# Mutating an antibody Fv against Gloeobacter Gsl3197

Target, the Gsl3197 protein of Gloeobacter: MQIETLVRGVFFDKATGQALISGTWVVQNKHTIQERRYVFVTDDERQFPAGLVEESAGFRTQIQLVALNLARDCDCSELWFRPI

Starting Fv, numbered sequentially along each chain: VH: EVQLVESGGGLVKPGGSLRLSCAASGFTFIIYDMSWVRQTPEKRLEWVATISYDGSKKYFPDSVQGRFTISRDNAKNSLYLQMNSLRAEDTAVYYCARLEMGFFSKALDSWGQGTTVTVSS VL: DIVMTQTPLSLSVTPGQPASISCKSSQSLLDQFGLNYLNWYLQKPGQSPQLLIYLASDRASGVPDRFSGSGSGTDFTLKISRVEAEDVGVYYCLQTLQYPYTFGGGTKVEIK

A model of the two together, with the target as the first chain:
Amino acid sequence: MQIETLVRGVFFDKATGQALISGTWVVQNKHTIQERRYVFVTDDERQFPAGLVEESAGFRTQIQLVALNLARDCDCSELWFRPI
Amino acid sequence: EVQLVESGGGLVKPGGSLRLSCAASGFTFIIYDMSWVRQTPEKRLEWVATISYDGSKKYFPDSVQGRFTISRDNAKNSLYLQMNSLRAEDTAVYYCARLEMGFFSKALDSWGQGTTVTVSS
Amino acid sequence: DIVMTQTPLSLSVTPGQPASISCKSSQSLLDQFGLNYLNWYLQKPGQSPQLLIYLASDRASGVPDRFSGSGSGTDFTLKISRVEAEDVGVYYCLQTLQYPYTFGGGTKVEIK
């Protein structure tokens, strides 16, 4: 498995300004199947996989999709991602 | 609804000082970077200052570096611009603007109505 | 500093006709993620500027779809497919790739 680091950032609850989850966006390449995928890896090493690099509409869109999924999980109305 | 309301403009002599204020409401102020932008009498727009959401980073163009200071009070949802050593070329309408940084946007997405600063002898 | 050059300086457009405004930057506005940090603003008479387009082509919330942005790198275009009376004012581009953030000189759009 190869990992390419893209950017570090924080998801915030947009309504409250509370910082919820810090982590790092990476591209993971599974050599055995040549699959490159965007993944958000939290500081406590949880993984939130997003789309394939070659099939996605772009990195920003993948961040927005993960934000929507995380908002459902935390019962937040909207999450906001800030790169740091 | 997002509201930004500037105040503190006025007439000042060259070499004088003014402090501008911006009161923010209708959004979560503490997650947004904030900027000041001025519009000259010739209608040119010039970026003047940016402060990060937590106040830790401040940025200025060379034209005002060392003369202007930017600050924020997140408890009061307020942004400030301290202008010292004012010059005639600082005459402008000064806008407070919200800098949206989320999802790599980097856009001044909400602007106040502006406050007028006139520097004249 | 990145110099932003807008053309034309003014436009006079018959209502319902298209309009096109150019903004050229002295350096590429493209980042490492393929994003172009080019914004478009409209300042209507007596009002403050309002955001129309960010990231070269994304419409801000509430902006009608007759406004579209295109371009990449150094050459950018704002198009209005059918100009309406409320579209009059001065249009500005802004680069936010790097400090100092710099505006174009403006393009005045009028109805004839």

All structures and changes in binding described here are predictions, not measurements.

## Mutant 1

The first mutant is heavy I31→L/F104→R. I31 lies against target F12, K14, G17 and W80, and F104, in CDR-H3, against target V7, F59, I63, F81 and P83. It would seem that the pair leaves predicted affinity far lower, so the starting design remains the running best. No reliable binding mode emerges. Placing a charge in the hydrophobic site of F104 is a likely cost, though the leucine may contribute.

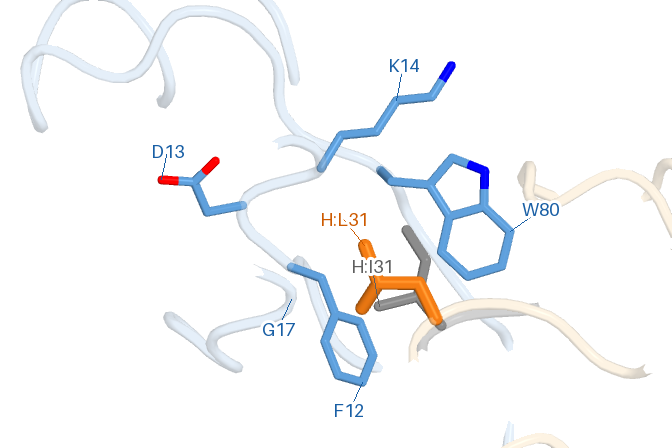
Heavy I31→L is overlaid on the earlier pose near target F12, K14, G17 and W80, with the old side chain gray, the new one orange and the target blue. Throughout, dashed lines are the polar contacts of just the one model drawn; the text goes by what most predictions agree on, which may be fewer bonds.

## Mutant 2

Heavy I31→M/Y53→D alters the same isoleucine along with a CDR-H2 tyrosine that rests on target R82. Note that these mutations are expected to weaken the complex greatly. The Fv cannot be placed with confidence. Aspartate could in principle pair with arginine, but it may be too short to replace the ring.

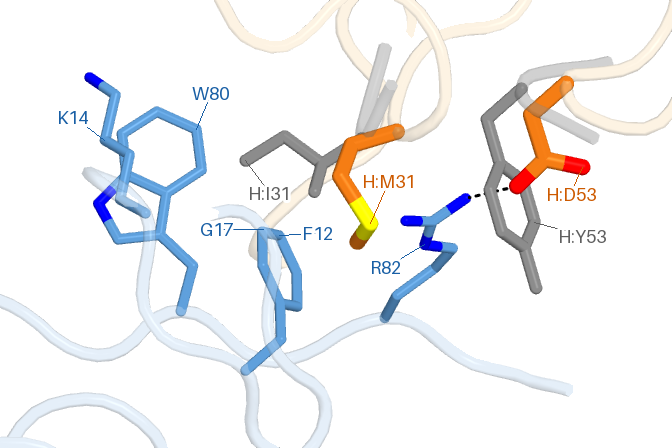
Heavy I31→M/Y53→D is shown with target F12, K14, G17, W80 and R82.

## Mutant 3

In heavy I30→Q/E100→I, the old I30 only grazes target T16 and G17, whereas E100 lies against target W80 and hydrogen-bonds to it. With these mutations, predicted affinity falls sharply. The model yields no trustworthy complex. Isoleucine cannot accept a hydrogen bond from the tryptophan, which makes position 100 the likelier cause.

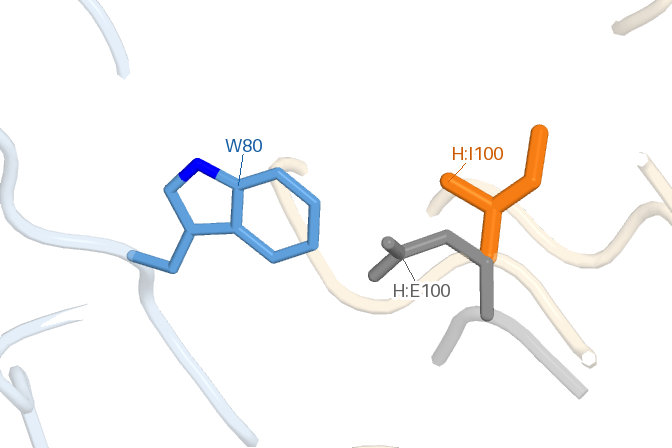
Heavy E100→I is shown beside target W80.

## Mutant 4

Heavy T28→V/light L55→D changes a threonine that hydrogen-bonds to the backbone of target K14 and A15, and a leucine that contacts target R60. It would seem that the pair leaves modelled affinity much lower. The binding mode is unresolved. Light D58 already forms a salt bridge with R60, so another carboxylate may be a poor exchange for nonpolar contact.

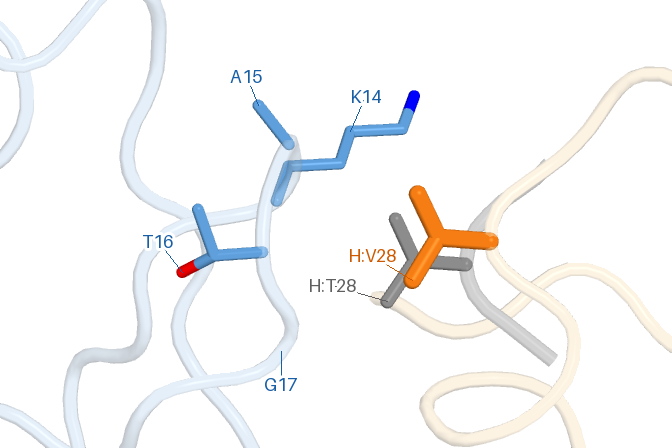
Heavy T28→V is shown with target K14, A15, T16 and G17.

## Mutant 5

Next comes heavy Y32→L/light F33→P. Y32 brushes target K14 and W80, while F33, in CDR-L1, sits against target L6 and F59. These mutations are expected to weaken the complex severely. No dependable pose results. Proline removes an aromatic ring and constrains the backbone, either of which could disturb the hydrophobic contact.

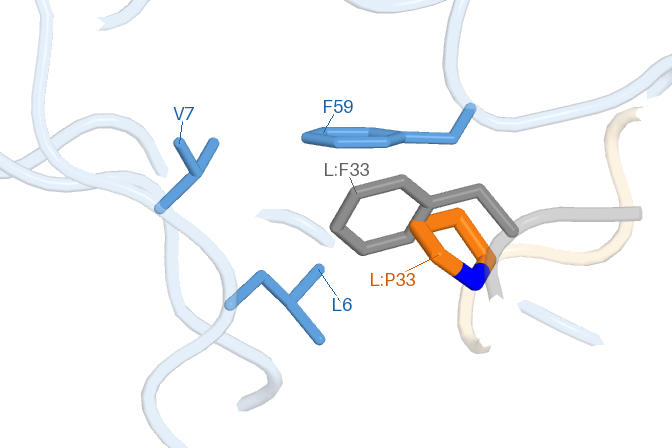
Light F33→P is shown with target L6, V7 and F59.

## Mutant 6

Heavy I31→R/E100→I replaces two neighbors of target W80: I31, which also meets target F12, K14 and G17, and the hydrogen-bonding E100. Once they are replaced, computed affinity drops steeply. The placement is again uncertain. Besides removing the glutamate, the pair brings a positive charge near K14, which may be unfavorable.

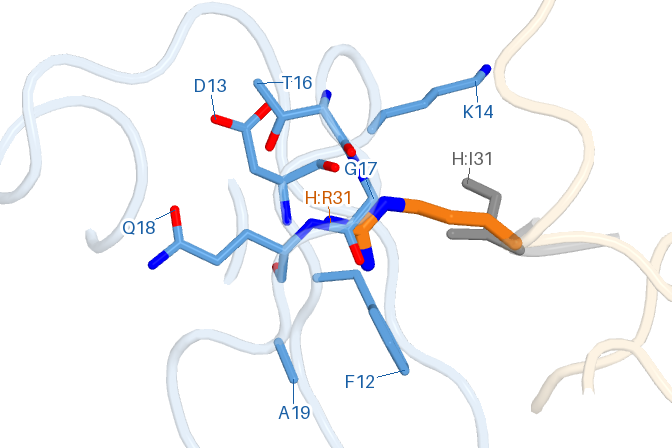
Heavy I31→R is overlaid on the earlier pose near target F12, D13, K14 and G17.

## Mutant 7

Heavy F104→M/S105→V changes the phenylalanine lying among target V7, F59, I63, F81 and P83, and a serine in marginal contact with target R60. It would seem that the pair leaves predicted affinity higher, and it becomes the running best.

M104 retains contact with F59 and P83, and V105 still only grazes R60. Heavy Y53 gains contact with target F12, while heavy F103 no longer presses against R60. The contacts do not readily explain the gain. Perhaps flexible methionine lets the loop settle while keeping the site nonpolar, but the valine could matter too.

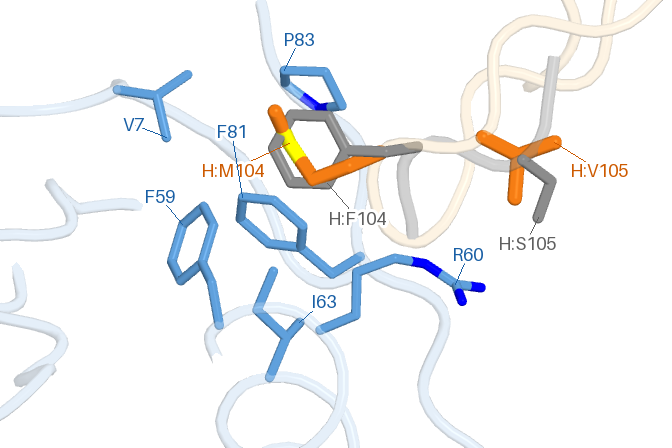
Heavy F104→M/S105→V is shown with target V7, F59, R60, I63, F81 and P83.

## Mutant 8

In heavy E100→I/F103→P, the old E100 rests on target W80. F103 contacts target I63, Q64, A67, W80 and F81, and its backbone hydrogen-bonds to target R60 and to the backbone of F81. Note that the pair is expected to weaken the complex greatly. No credible arrangement is found. Proline lacks both the ring and a backbone NH, so it probably compounds the loss of the glutamate.

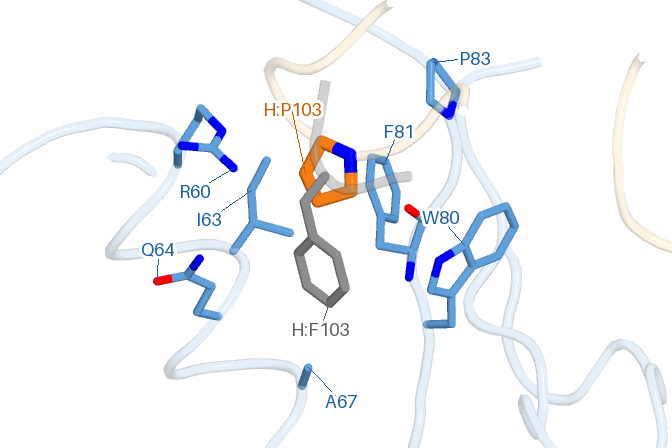
Heavy F103→P is overlaid on the earlier pose near target R60, I63, Q64, A67, W80 and F81.

## Mutant 9

Heavy F103→Y/light L55→A adds a hydroxyl to the ring between the target's I63–A67 helix and its W80–F81 strand, and trims the leucine touching target R60. With these mutations, predicted affinity falls a long way.

Y103 keeps the ring contacts and gains a hydrogen bond to the backbone of target L79, but its backbone bond to R60 is absent. A55 scarcely reaches R60, and light L35 loses contact with it too. Uncovering this arginine, or burying the hydroxyl, may cost more than the new bond returns.

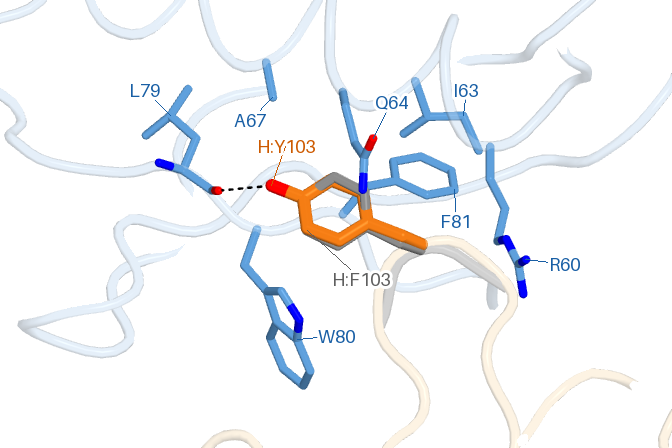
Heavy F103→Y is shown with target R60, I63, Q64, A67, L79, W80 and F81.

## Mutant 10

Heavy T28→V/I30→H lies in CDR-H1, where T28 hydrogen-bonds to the backbone of target K14 and A15, and I30 rests on target G17. It would seem that the pair leaves computed affinity higher, and it is carried forward as the running best.

V28 gives up the hydrogen bonding and only skims the K14–G17 loop, but H30 both touches G17 and bonds to its backbone. Light F33 gains target Y38, while heavy I31 loses K14. The histidine plausibly offers a new anchor on the same loop. T28→V is evidently tolerable here, which casts more suspicion on light L55→D in mutant 4.

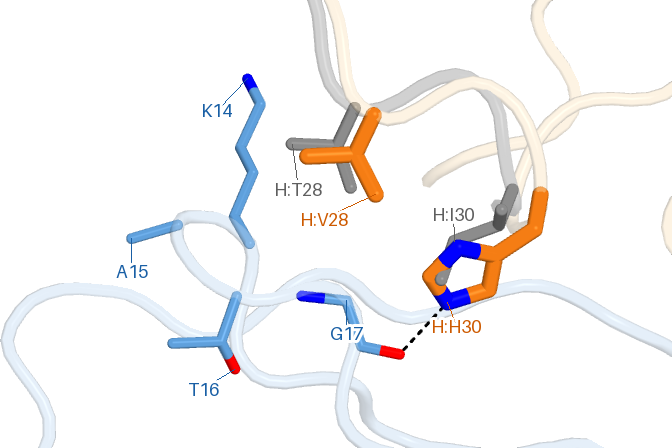
Heavy T28→V/I30→H is shown with target K14, A15, T16 and G17.

## Mutant 11

Heavy E100→A/M101→W changes the glutamate bonded to target W80 and a methionine lying against target R82 and P83. The mutations are expected to weaken the complex severely. The prediction settles on no firm pose. Alanine forfeits the hydrogen bond, and tryptophan may be too bulky beside R82.

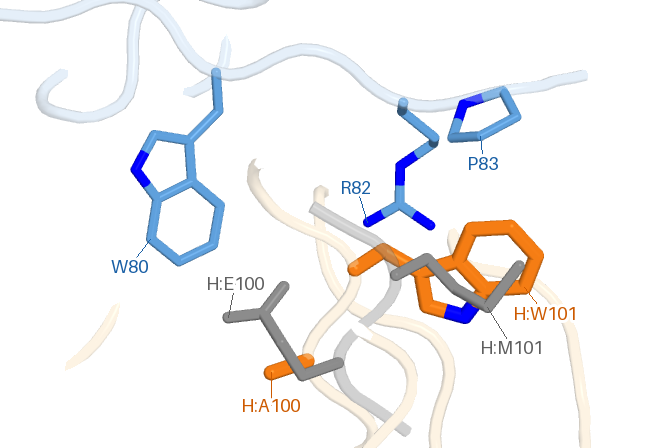
Heavy E100→A/M101→W is shown with target W80, R82 and P83.

## Mutant 12

Heavy M101→V/light Y101→L shortens that same methionine, next to target R82 and P83, and replaces a CDR-L3 tyrosine with no persistent target contact. Through these mutations predicted affinity rises, giving a new running best.

Heavy V101 keeps R82 but loses P83, and light L101 makes no lasting contact either. The contacts therefore leave the gain unexplained. A β-branched valine might stiffen CDR-H3, or the leucine might act indirectly within the Fv.

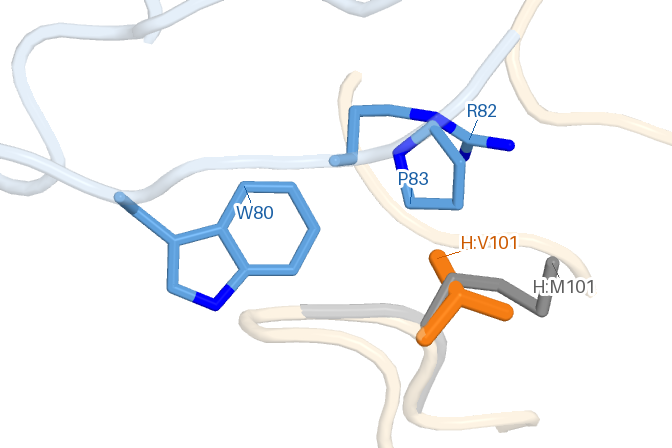
Heavy M101→V is shown with target W80, R82 and P83.

## Mutant 13

Heavy I31→Y/F103→Y places tyrosines at two sites flanking target W80. I31 also touches target F12 and G17, with a backbone hydrogen bond to target R82, and F103 also touches target I63, Q64, A67 and F81. It would seem that the pair leaves modelled affinity far lower.

Y31 gains a hydrogen bond to W80 and side-chain contact with R82 but loses G17. Y103 again bonds to the L79 backbone, yet its ring loses A67 and F81. The larger side chains may spoil a close fit that added hydrogen bonds cannot restore.

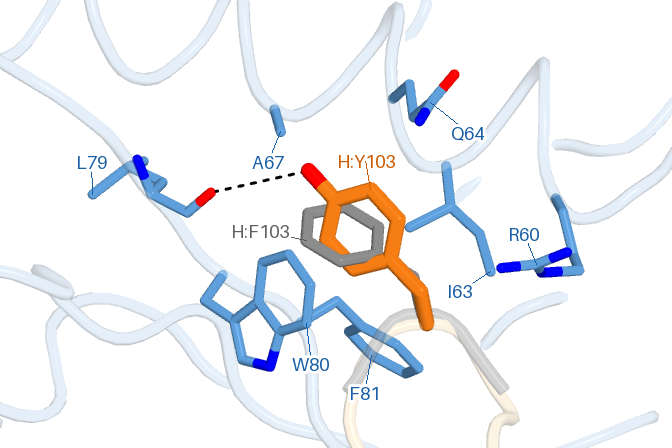
Heavy F103→Y is shown with target R60, I63, Q64, A67, L79, W80 and F81.

## Mutant 14

In heavy G102→K/light F33→L, the old glycine sits loosely by target W80 and F81, and the phenylalanine meets target L6, Y38 and F59. Note that the pair is expected to weaken the complex greatly.

K102 lies against W80, while heavy E100 loses its hold on that residue and heavy F103 loses target A67. L33 keeps L6 and F59 but not Y38. The lysine probably displaces its neighbors, and the smaller leucine may add to the loss.

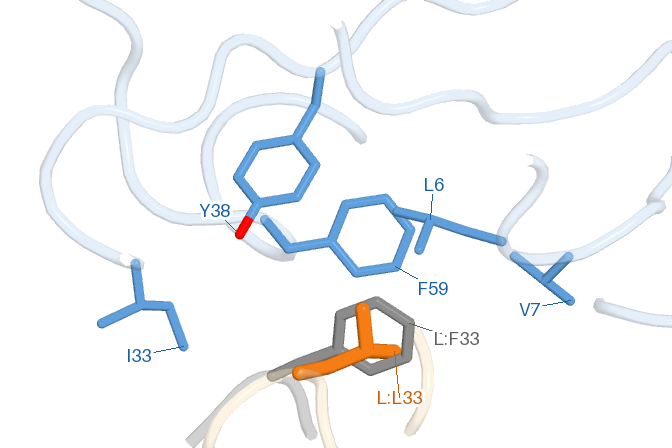
Light F33→L is shown with target L6, V7, Y38 and F59.

## Mutant 15

Heavy Y53→W/E100→F enlarges the ring against target R82 and I84 and replaces the glutamate bonded to target W80. With these mutations, computed affinity falls sharply. No reliable complex is obtained. Phenylalanine, like isoleucine and alanine, cannot reproduce the hydrogen bond, and the tryptophan may crowd R82.

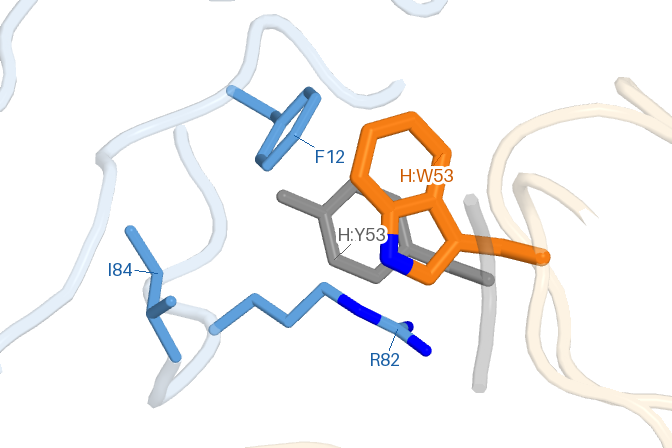
Heavy Y53→W is shown with target F12, R82 and I84.

## Mutant 16

Heavy Y53→F/light L55→I makes conservative changes to the tyrosine against target R82 and I84 and the leucine against target R60. It would seem that the pair leaves predicted affinity much lower. The Fv has no well-defined placement. The earlier contacts offer little explanation, although the hydroxyl or the exact branching of the leucine may matter.

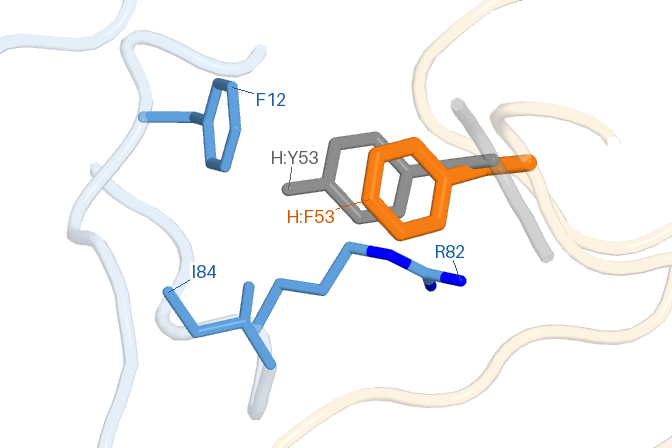
Heavy Y53→F is shown with target F12, R82 and I84.

## Mutant 17

Heavy Y32→F/G102→E changes a tyrosine now resting on target W80 and the glycine that grazes target W80 and F81. These mutations are expected to weaken the complex severely. The binding mode cannot be established. As with lysine, a side chain at 102 may crowd the loop or prevent a conformation that glycine allows, though the lost hydroxyl cannot be excluded.

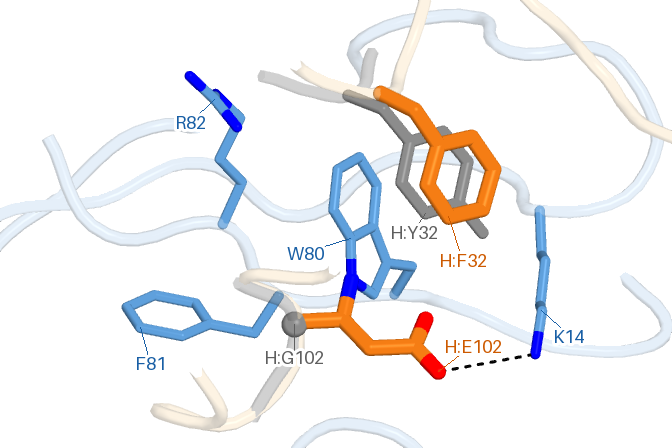
Heavy Y32→F/G102→E is shown with target K14, W80, F81 and R82.

## Mutant 18

Heavy Y53→I/light F33→S removes the ring against target R82 and I84 and the ring against target L6, Y38 and F59. With this pair predicted affinity falls, and the running best is unchanged.

I53 retains only R82, S33 retains only F59, and heavy I31 loses its backbone bond to R82. The smaller side chains probably cover too little of the target.

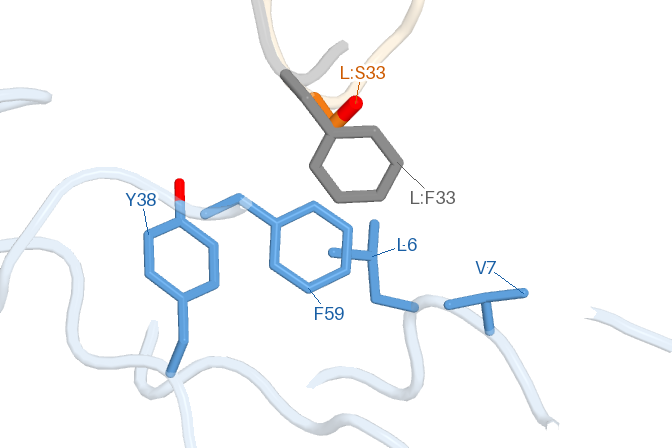
Light F33→S is shown with target L6, V7, Y38 and F59.

## The final design

Mutant 12 is the best overall, with a confidently modelled interface and far higher predicted affinity than the start. It carries heavy T28→V/I30→H/M101→V/F104→M/S105→V and light Y101→L.

Final Fv: VH: EVQLVESGGGLVKPGGSLRLSCAASGFVFHIYDMSWVRQTPEKRLEWVATISYDGSKKYFPDSVQGRFTISRDNAKNSLYLQMNSLRAEDTAVYYCARLEVGFMVKALDSWGQGTTVTVSS VL: DIVMTQTPLSLSVTPGQPASISCKSSQSLLDQFGLNYLNWYLQKPGQSPQLLIYLASDRASGVPDRFSGSGSGTDFTLKISRVEAEDVGVYYCLQTLQYPLTFGGGTKVEIK

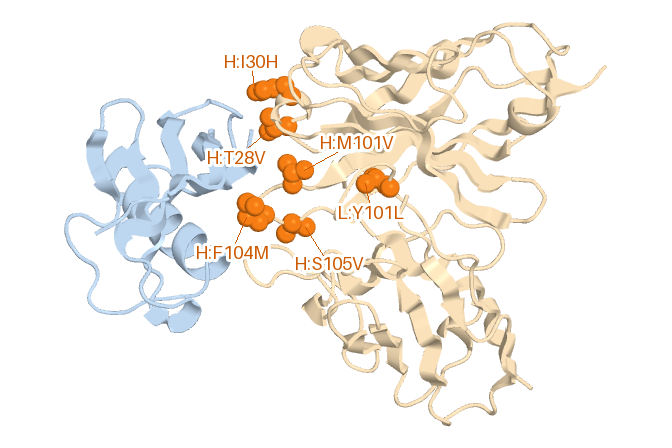
The final complex shows the target in pale blue, the Fv in pale orange and the side chains that differ from the start as orange spheres.

## What the predictions favor

Because the mutations came in pairs, preferences at single positions are inferences. The predictions favor a CDR-H3 with phenylalanine at heavy 103, fitted between the target's helix and strand and bonded backbone to backbone with target F81. Beside it, they favor glycine at 102 and glutamate at 100 to engage target W80. Moderately sized nonpolar residues suit the flanks, with valine at heavy 101 and 105 and methionine at 104, against target F59, I63 and P83.

The target's arginines each appear to want a salt bridge together with nonpolar cover. R82 has heavy D33 with Y53 and V101, and R60 has light D58 with L35 and L55. Around target G17 and W80, the favored CDR-H1 has V28, a hydrogen-bonding H30, I31 and Y32. Light F33 supplies the aromatic surface for target L6, Y38 and F59.

The predictions argue against charges at heavy 31, 102 and 104, proline or smaller residues in place of contacting rings, and loss of heavy E100 or light L55. They also disfavor enlarging well-fitted residues such as heavy I31 and F103, even when doing so adds a hydrogen bond.